# Side-chain replacements in a nanobody against a bacterial Se/S carrier-like protein

The nanobody covered a largely helical patch on its target, a putative Se/S carrier protein-like domain-containing protein from bacteria. Small and nonpolar residues made up much of this surface, with charged side chains at its margins. All structures and binding effects described here were computed, and none was measured.

Target sequence: MKTTTKECHSTGSYVAIFLSIHYVLKAEQLLKAGGIPLDVVPVPREISGDCGMAITFAPAQLAEVQSILGAADIAIARIFCKEAEGSYREIPWKEQ

Starting nanobody: DVQLQASGGGSVQAGGSLRLSCVASQNLSVTVIRGWYRQVPGSQRERVALIYRGYIDYAGSVEGRFTISRDNAKNSIYLQMNNLKPEDSAVYYCRAAGRNSYWGQGTQVTVSS

A model of the two together, with the target as the first chain:
């Protein structure tokens, strides 16, 4: 198993943060239409002190998530990897 | 490469309706996202409607008045535009976005008050 600053372990999860709940709901519906297994969860306190929702998905889904959201012009504001021990590591992410 | 042919634009009085069509030159994968965009001179192109499998989204300014639909047998998407307003006047473009992004040529919609 290898770890990079740009990727998440197969045992971890991506946590995608959006600009608003409006975008979370749109992204959820769009990704579900694409067959992407996901969960909508509260934004972890370690990431933000504000209430909000995030989308989590398995590392194997990242390329398809990027393709679907990019084609729909839905921007991910920030993305983190939830590590196996429960900590969060921010992943470099280019936004439009 | 995929070519998209948009049609159905024209002039109409406020409150009127138009139906835009966009045919693709070949079958497109179900993973391809289709949509309608519009642009007035001097402004950025704005997304009007998007369709992807069972997901549909509209710009707030057109929700309730415009309807996007898809006919996979005809490789086409449509935009039914009802209760048109002068601010809907623009050049309308269709888009197919998957691994690559393809655009149709525009069709002018002009709404008179």
């Amino acid at each position: 198993m290898k770890t990079t600053t740009k990727e998440c372990h197969s045992t971890g999860s991506y946590v995608a943060i959006f600009l608003s709940i409006h975008y979370v709901l749109k992204a959820e519906q769009l990704l579900k239409a694409g067959g992407i297994p996901l969960d909508v969860v509260p934004v972890p306190r370690e990431i933000s002190g504000d209430c909000g929702m995030a989308i989590t998905f398995a590392p194997a889904q990242l390329a398809e998530v990027q393709s679907i959201l990019g084609a729909a012009d839905i921007a991910i504001a920030r993305i983190f990897c939830k590590e196996a021990e429960g900590s969060y590591r921010e992943i470099p992410w280019k936004e439009q | 490469d995929v070519q998209l042919q948009a049609s159905g634009g024209g002039s109409v009085q406020a409150g009127g309706s138009l139906r835009l069509s966009c045919v693709a030159s070949q079958n497109l994968s179900v993973t391809v996202i289709r949509g309608w965009y519009r642009q007035v001179p001097g402004s950025q192109r704005e997304r009007v409607a998007l369709i992807y499998r069972g997901y549909i989204d509209y710009a707030g300014s057109v929700e309730g008045r415009f309807t996007i639909s898809r006919d996979n047998a005809k490789n086409s998407i449509y935009l039914q535009m009802n209760n048109l307003k002068p601010e809907d006047s623009a050049v309308y473009y269709c888009r197919a976005a998957g691994r690559n992004s393809y655009w149709g040529q525009g069709t002018q919609v002009t709404v008179s008050s």

Residues are numbered sequentially along each chain, without an antibody numbering scheme.

In the starting model, the binder's CDR2 lay across one helical stretch of the target: Y55 met Q29 and L30, R53 met A33 and G34, and D57 paired with K26. The binder's Y52 reached from that stretch to the target's I68, while its I33, L50 and A97 covered parts of the target's I68, A71 and A72. The binder's Y37, R47 and R95 surrounded D73 in a target loop.

Each round changed the reference, meaning the best design so far, and was judged against it.

## Round 1: R53L/A97G

Predicted binding strength for the R53L/A97G variant was far lower than for the reference. In CDR2, R53 had hydrogen-bonded to the backbone of the target's A33 and rested against G34. In CDR3, A97 had touched the target's A71. A leucine side chain cannot form that bond, and glycine removes a methyl group while loosening the loop. The variant could not be placed reliably on the target, and either replacement might have been responsible.

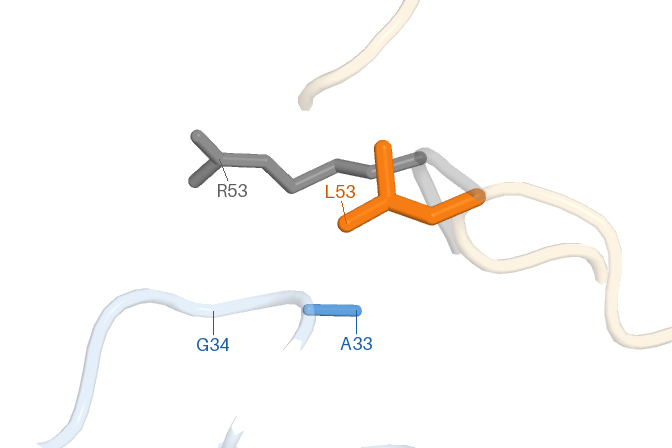
R53L beside the target's A33 and G34, with the old side chain in gray, the new one in orange and target residues in blue. Throughout, dashed lines are the polar contacts of just the one model drawn; a bond that most other predictions lack is treated as absent in the text.

## Round 2: R53W/R95N

Following R53W/R95N, modelled binding to the target was reduced. Besides putting a bulky ring in place of the arginine near the target's A33, this pair removed R95 of CDR3, which had formed a salt bridge with the target's D73 and a hydrogen bond to the backbone of A71. Asparagine is shorter and neutral, so losing that anchor was a plausible cause, although no dependable pose emerged to confirm it.

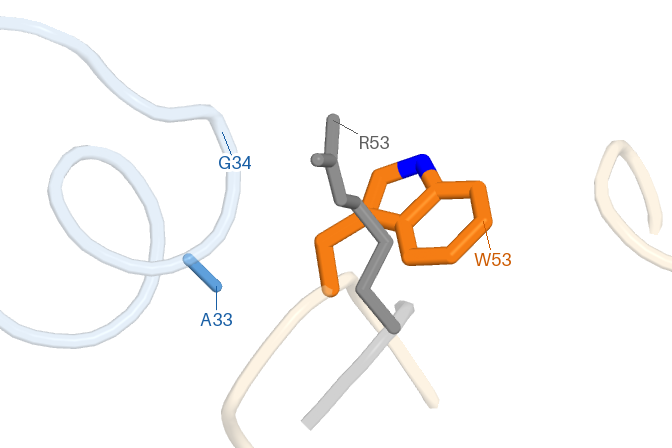
R53W laid onto the earlier design's pose, with the target's A33 and G34.

## Round 3: L50G/Y52M

L50G/Y52M sharply lowered the binder's predicted affinity. Both positions lie in CDR2, where L50 had covered the target's A72 and Y52 had spanned L30, A33, G34 and I68. Glycine leaves no side chain to cover an alanine, and flexible methionine lacks a ring's broad face. The binding arrangement became uncertain, perhaps because too much nonpolar contact was lost at once.

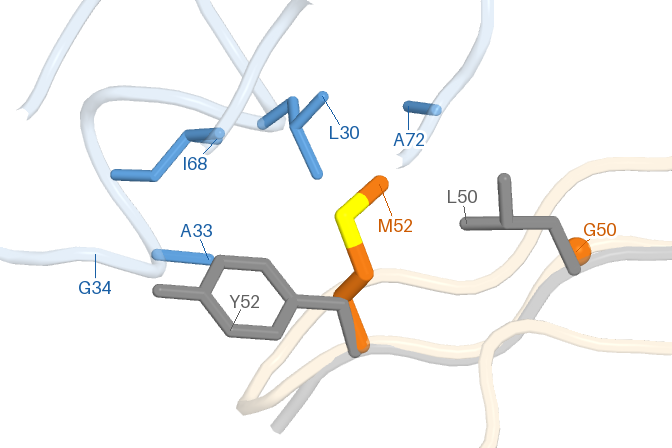
Y52M and L50G laid onto the earlier design's pose, with the target's L30, A33, G34, I68 and A72.

## Round 4: G98R

Relative to the reference, G98R was predicted to bind better. The glycine in CDR3 had only grazed the target's S67, whereas the arginine variant formed a backbone hydrogen bond with it. Glycine is unusually flexible, so a residue with a side chain may have steadied the loop in a useful shape. Arginine also brought positive charge near the target's acidic E64. G98R was carried forward.

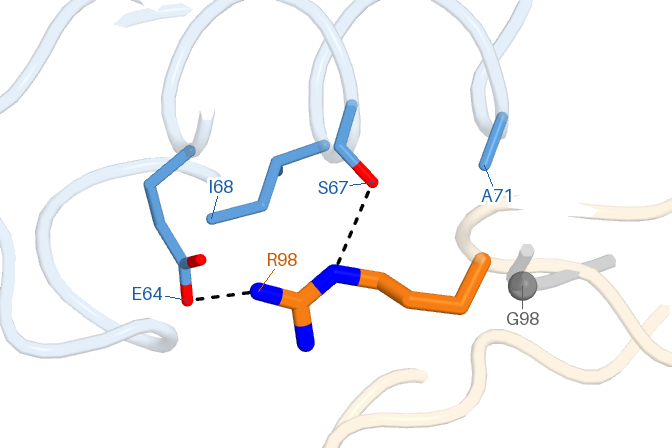
G98R with the target's E64, S67, I68 and A71.

## Round 5: Y52F

With Y52F, computed binding went down steeply. Phenylalanine kept the ring that had lain against the target's L30, A33, G34 and I68, dropping only the hydroxyl, yet the model no longer settled on a trustworthy pose. The tyrosine had shown no hydrogen bond to the target, so its contacts did not explain the loss.

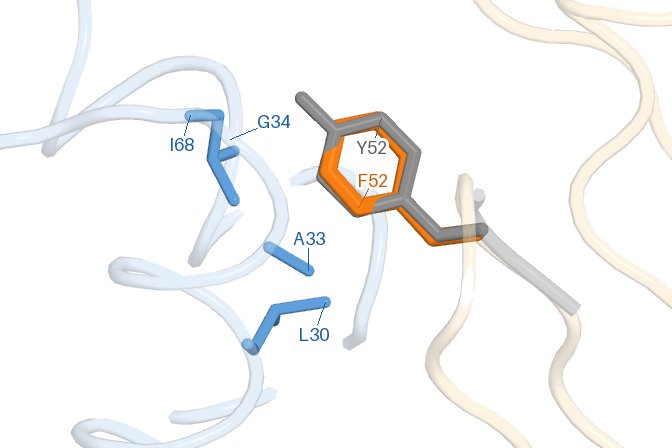
Y52F laid onto the earlier design's pose, with the target's L30, A33, G34 and I68.

## Round 6: D57Y/A97V

The D57Y/A97V variant seemed, by prediction, to bind far more weakly than the reference. D57 in CDR2 had formed a salt bridge with the target's K26, which neutral tyrosine cannot reproduce. Valine added a branched side chain where A97 had already reached the target's A71. Lost charge pairing, crowding or both could account for the result, but the variant's position on the target was unresolved.

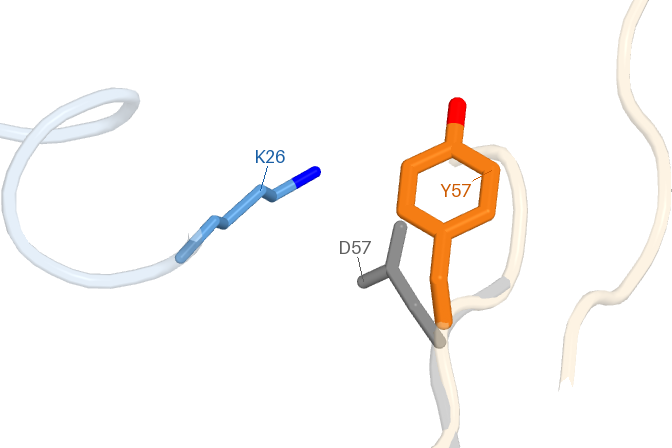
D57Y laid onto the earlier design's pose, with the target's K26.

## Round 7: L50S/R95F

After L50S/R95F, predicted binding was greatly reduced. Serine put a small polar group where leucine had covered the target's nonpolar A72. Phenylalanine offered neither a charge for the target's D73 nor a hydrogen-bond donor for the backbone of A71. No reliable complex was found. Both replacements looked chemically mismatched, though their effects could not be separated.

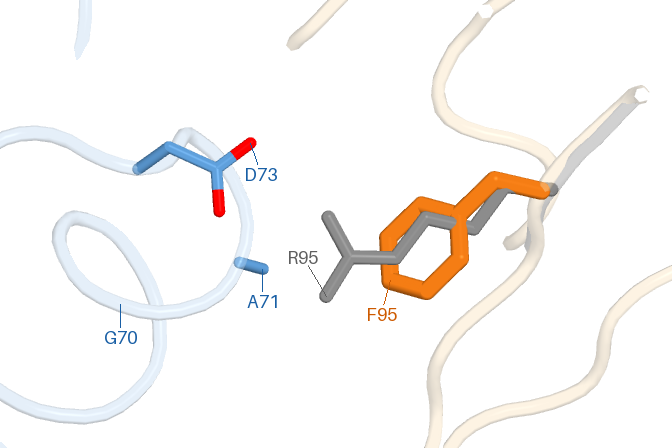
R95F laid onto the earlier design's pose, with the target's G70, A71 and D73.

## Round 8: A97W/R98K

A97W/R98K lowered the expected affinity by a wide margin. Lysine retained the positive charge of R98 and could in principle have kept the backbone hydrogen bond with the target's S67. Tryptophan, however, is much larger than the alanine that had sat against the target's A71. Crowding at binder position 97 was therefore a reasonable suspicion, left unproven by the paired change and an uncertain pose.

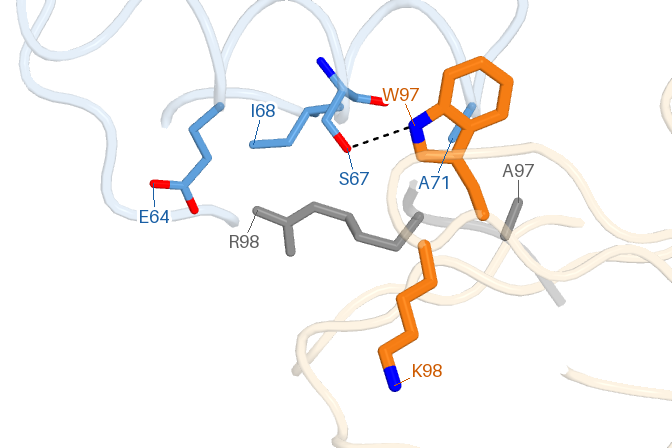
A97W and R98K with the target's E64, S67, I68 and A71.

## Round 9: R53Y

Compared with the reference, R53Y was predicted to bind much worse. It removed the arginine that had hydrogen-bonded to the backbone of the target's A33, and substituted a stiff aromatic side chain. The ring may have been hard to accommodate among this design's neighboring residues, but there was no credible pose in which to check.

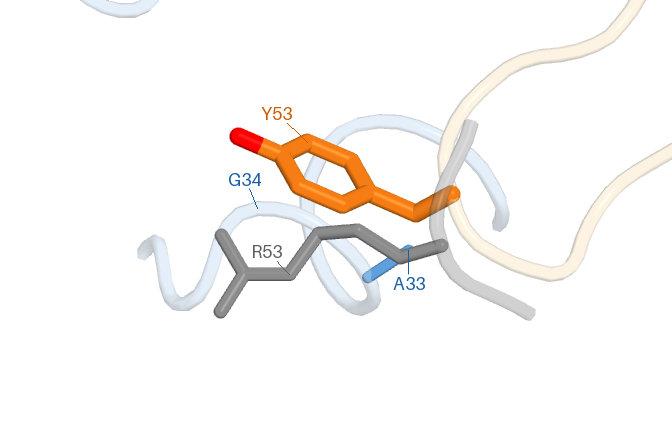
R53Y with the target's A33 and G34.

## Round 10: R53H

With R53H, modelled binding stayed about where it was. Histidine gave up the hydrogen bond to the target's A33 and leaned against that residue instead. The bond was apparently dispensable, so its loss alone could not explain the earlier results at binder position 53. The reference kept its arginine.

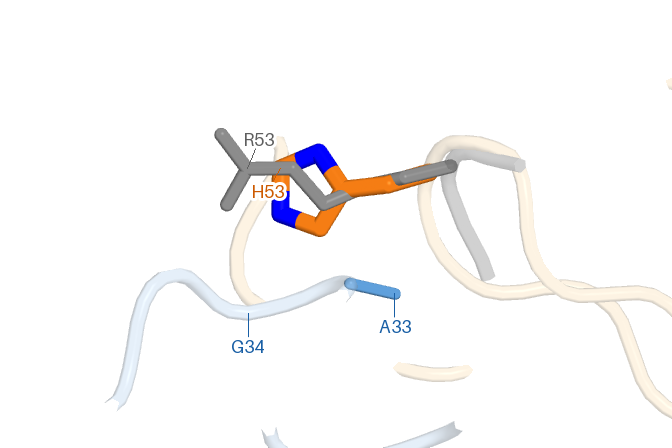
R53H with the target's A33 and G34.

## Round 11: D57N/R98I

Predicted binding strength for D57N/R98I fell far below that of the reference. Asparagine has nearly the shape of aspartate but lacks the charge that had paired with the target's K26. Isoleucine removed a positive charge and added branching close to the backbone, where R98 had bonded with the target's S67. The complex could not be modelled with confidence, and either change may have unsettled it.

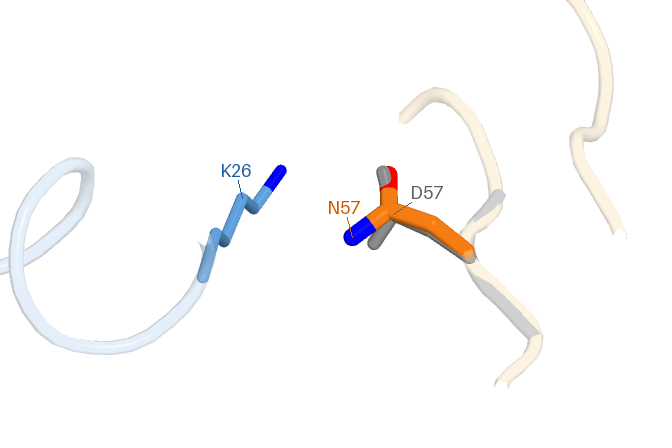
D57N laid onto the earlier design's pose, with the target's K26.

## Round 12: I33V

Following I33V, computed binding to the target was enhanced. In the reference, this CDR1 isoleucine had touched the target's I68 and A71; valine, one carbon smaller, touched only A71. Contacts alone did not explain the gain, though the smaller residue may have let neighboring side chains settle more comfortably. I33V joined G98R in the reference.

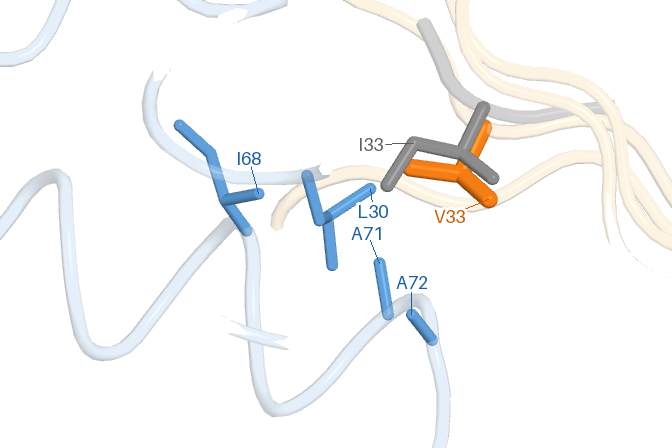
I33V with the target's L30, I68, A71 and A72.

## Round 13: Y52F/R53Y

Y52F/R53Y raised the predicted affinity. F52 retained the contacts with the target's L30, A33, G34 and I68, while Y53 lay against A33 and G34 without arginine's hydrogen bond. Flat rings suit such a surface, since alanine and glycine let them approach the helix closely. In CDR3, R98 traded its backbone hydrogen bond with the target's S67 for packing against S67 and I68.

Each replacement alone had been strongly unfavorable in the predictions, but those rounds preceded I33V. The reversal could have reflected cooperation between the rings, the smaller valine, or both. The pair was carried forward.

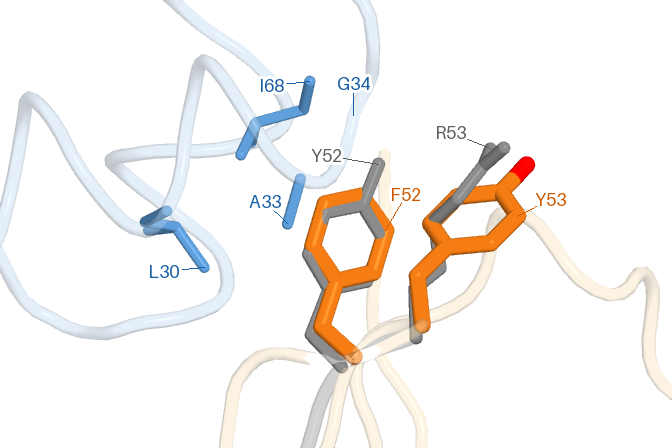
Y52F and R53Y with the target's L30, A33, G34 and I68.

## Round 14: F52Y/D57V

Relative to the reference, F52Y/D57V was expected to bind far worse. It restored the hydroxyl on the ring facing the target's L30, A33, G34 and I68, and removed the salt bridge with K26. No convincing pose remained. Every variant lacking D57 had fared badly, suggesting that its charge mattered, but each had also carried a second replacement.

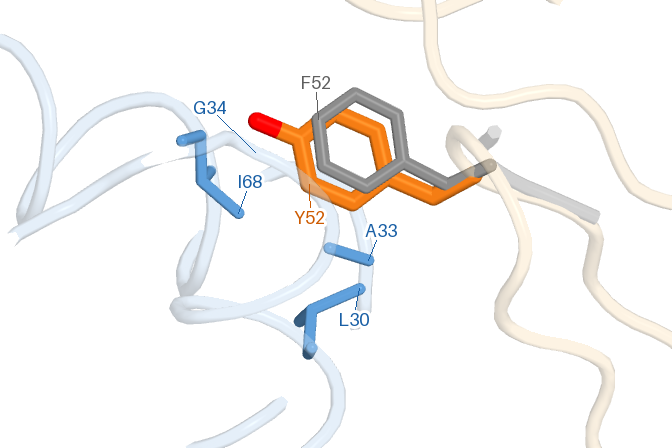
F52Y laid onto the earlier design's pose, with the target's L30, A33, G34 and I68.

## Round 15: T31S/G54D

With T31S/G54D, predicted binding went up. Neither threonine nor serine at CDR1 position 31 made a lasting contact with the target. In CDR2, G54 had made none either, and D54 only brushed the target's A33. Direct contacts thus offered little explanation, and an effect on loop shape was only a possibility. Both replacements entered the reference.

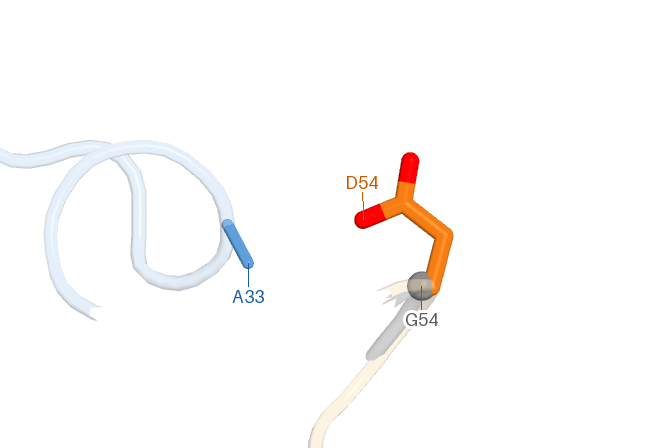
G54D with the target's A33.

## Round 16: R99Q

Modelled binding strength for the R99Q variant was roughly level with the reference. In CDR3, R99 had formed a salt bridge with the target's E64 and lain against S67. Glutamine kept the S67 contact and lost the bridge, which apparently contributed little, perhaps because neighboring R98 could also pair with E64. The replacement was not adopted.

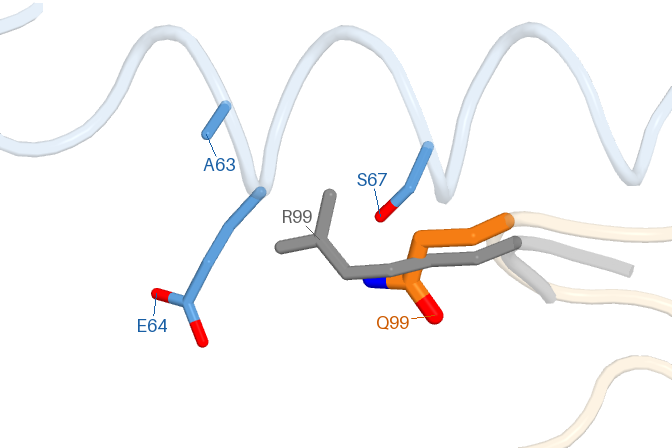
R99Q with the target's A63, E64 and S67.

## The resulting design

The best design came from round 15 and carried T31S, I33V, Y52F, R53Y, G54D and G98R. It was predicted to bind far better than the starting nanobody, with a confidently modelled interface. In that model, R98 formed a salt bridge with the target's E64, hydrogen-bonded to S67 and lay against S67 and I68.

Final nanobody: DVQLQASGGGSVQAGGSLRLSCVASQNLSVSVVRGWYRQVPGSQRERVALIFYDYIDYAGSVEGRFTISRDNAKNSIYLQMNNLKPEDSAVYYCRAARRNSYWGQGTQVTVSS

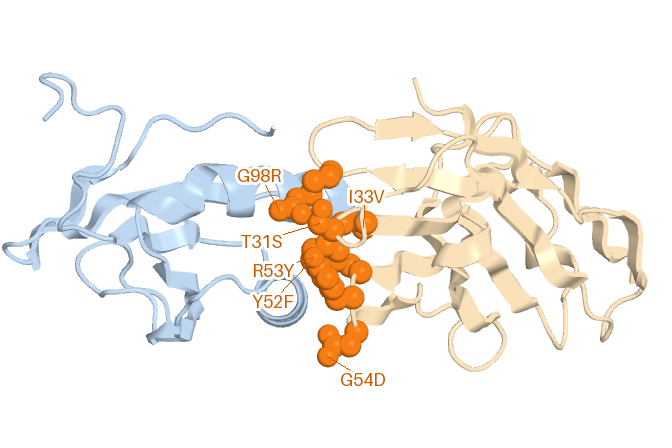
The whole final complex, with the target in pale blue, the binder in pale orange and side chains that differ from the start as orange spheres.

## What this target wants from a binder

The predictions favored aromatic cover for the target's shallow helical surface: binder F52 over L30, A33, G34 and I68, Y53 over A33 and G34, and Y55 over Q29 and L30. F52 and Y53 were favored only as a pair, in a design containing V33. Compact nonpolar side chains suited the target's A71 and A72, with binder V33 and A97 against the former and L50 against the latter.

Around this core, the favored designs matched the target's charges. Binder R47 and R95 paired with D73 and bonded to the nearby target backbone, while Y37 added a hydrogen bond to D73. Binder D57 paired with K26. Arginine was preferred to glycine at binder position 98, beside the target's E64 and S67, whereas position 99 tolerated a neutral glutamine.

The predictions argued against removing the charge at binder positions 57 or 95, shrinking L50, or resizing A97, although all of that evidence came from paired replacements. They also cautioned against assuming that a replacement at position 52 or 53 would behave the same way once its neighbors had changed.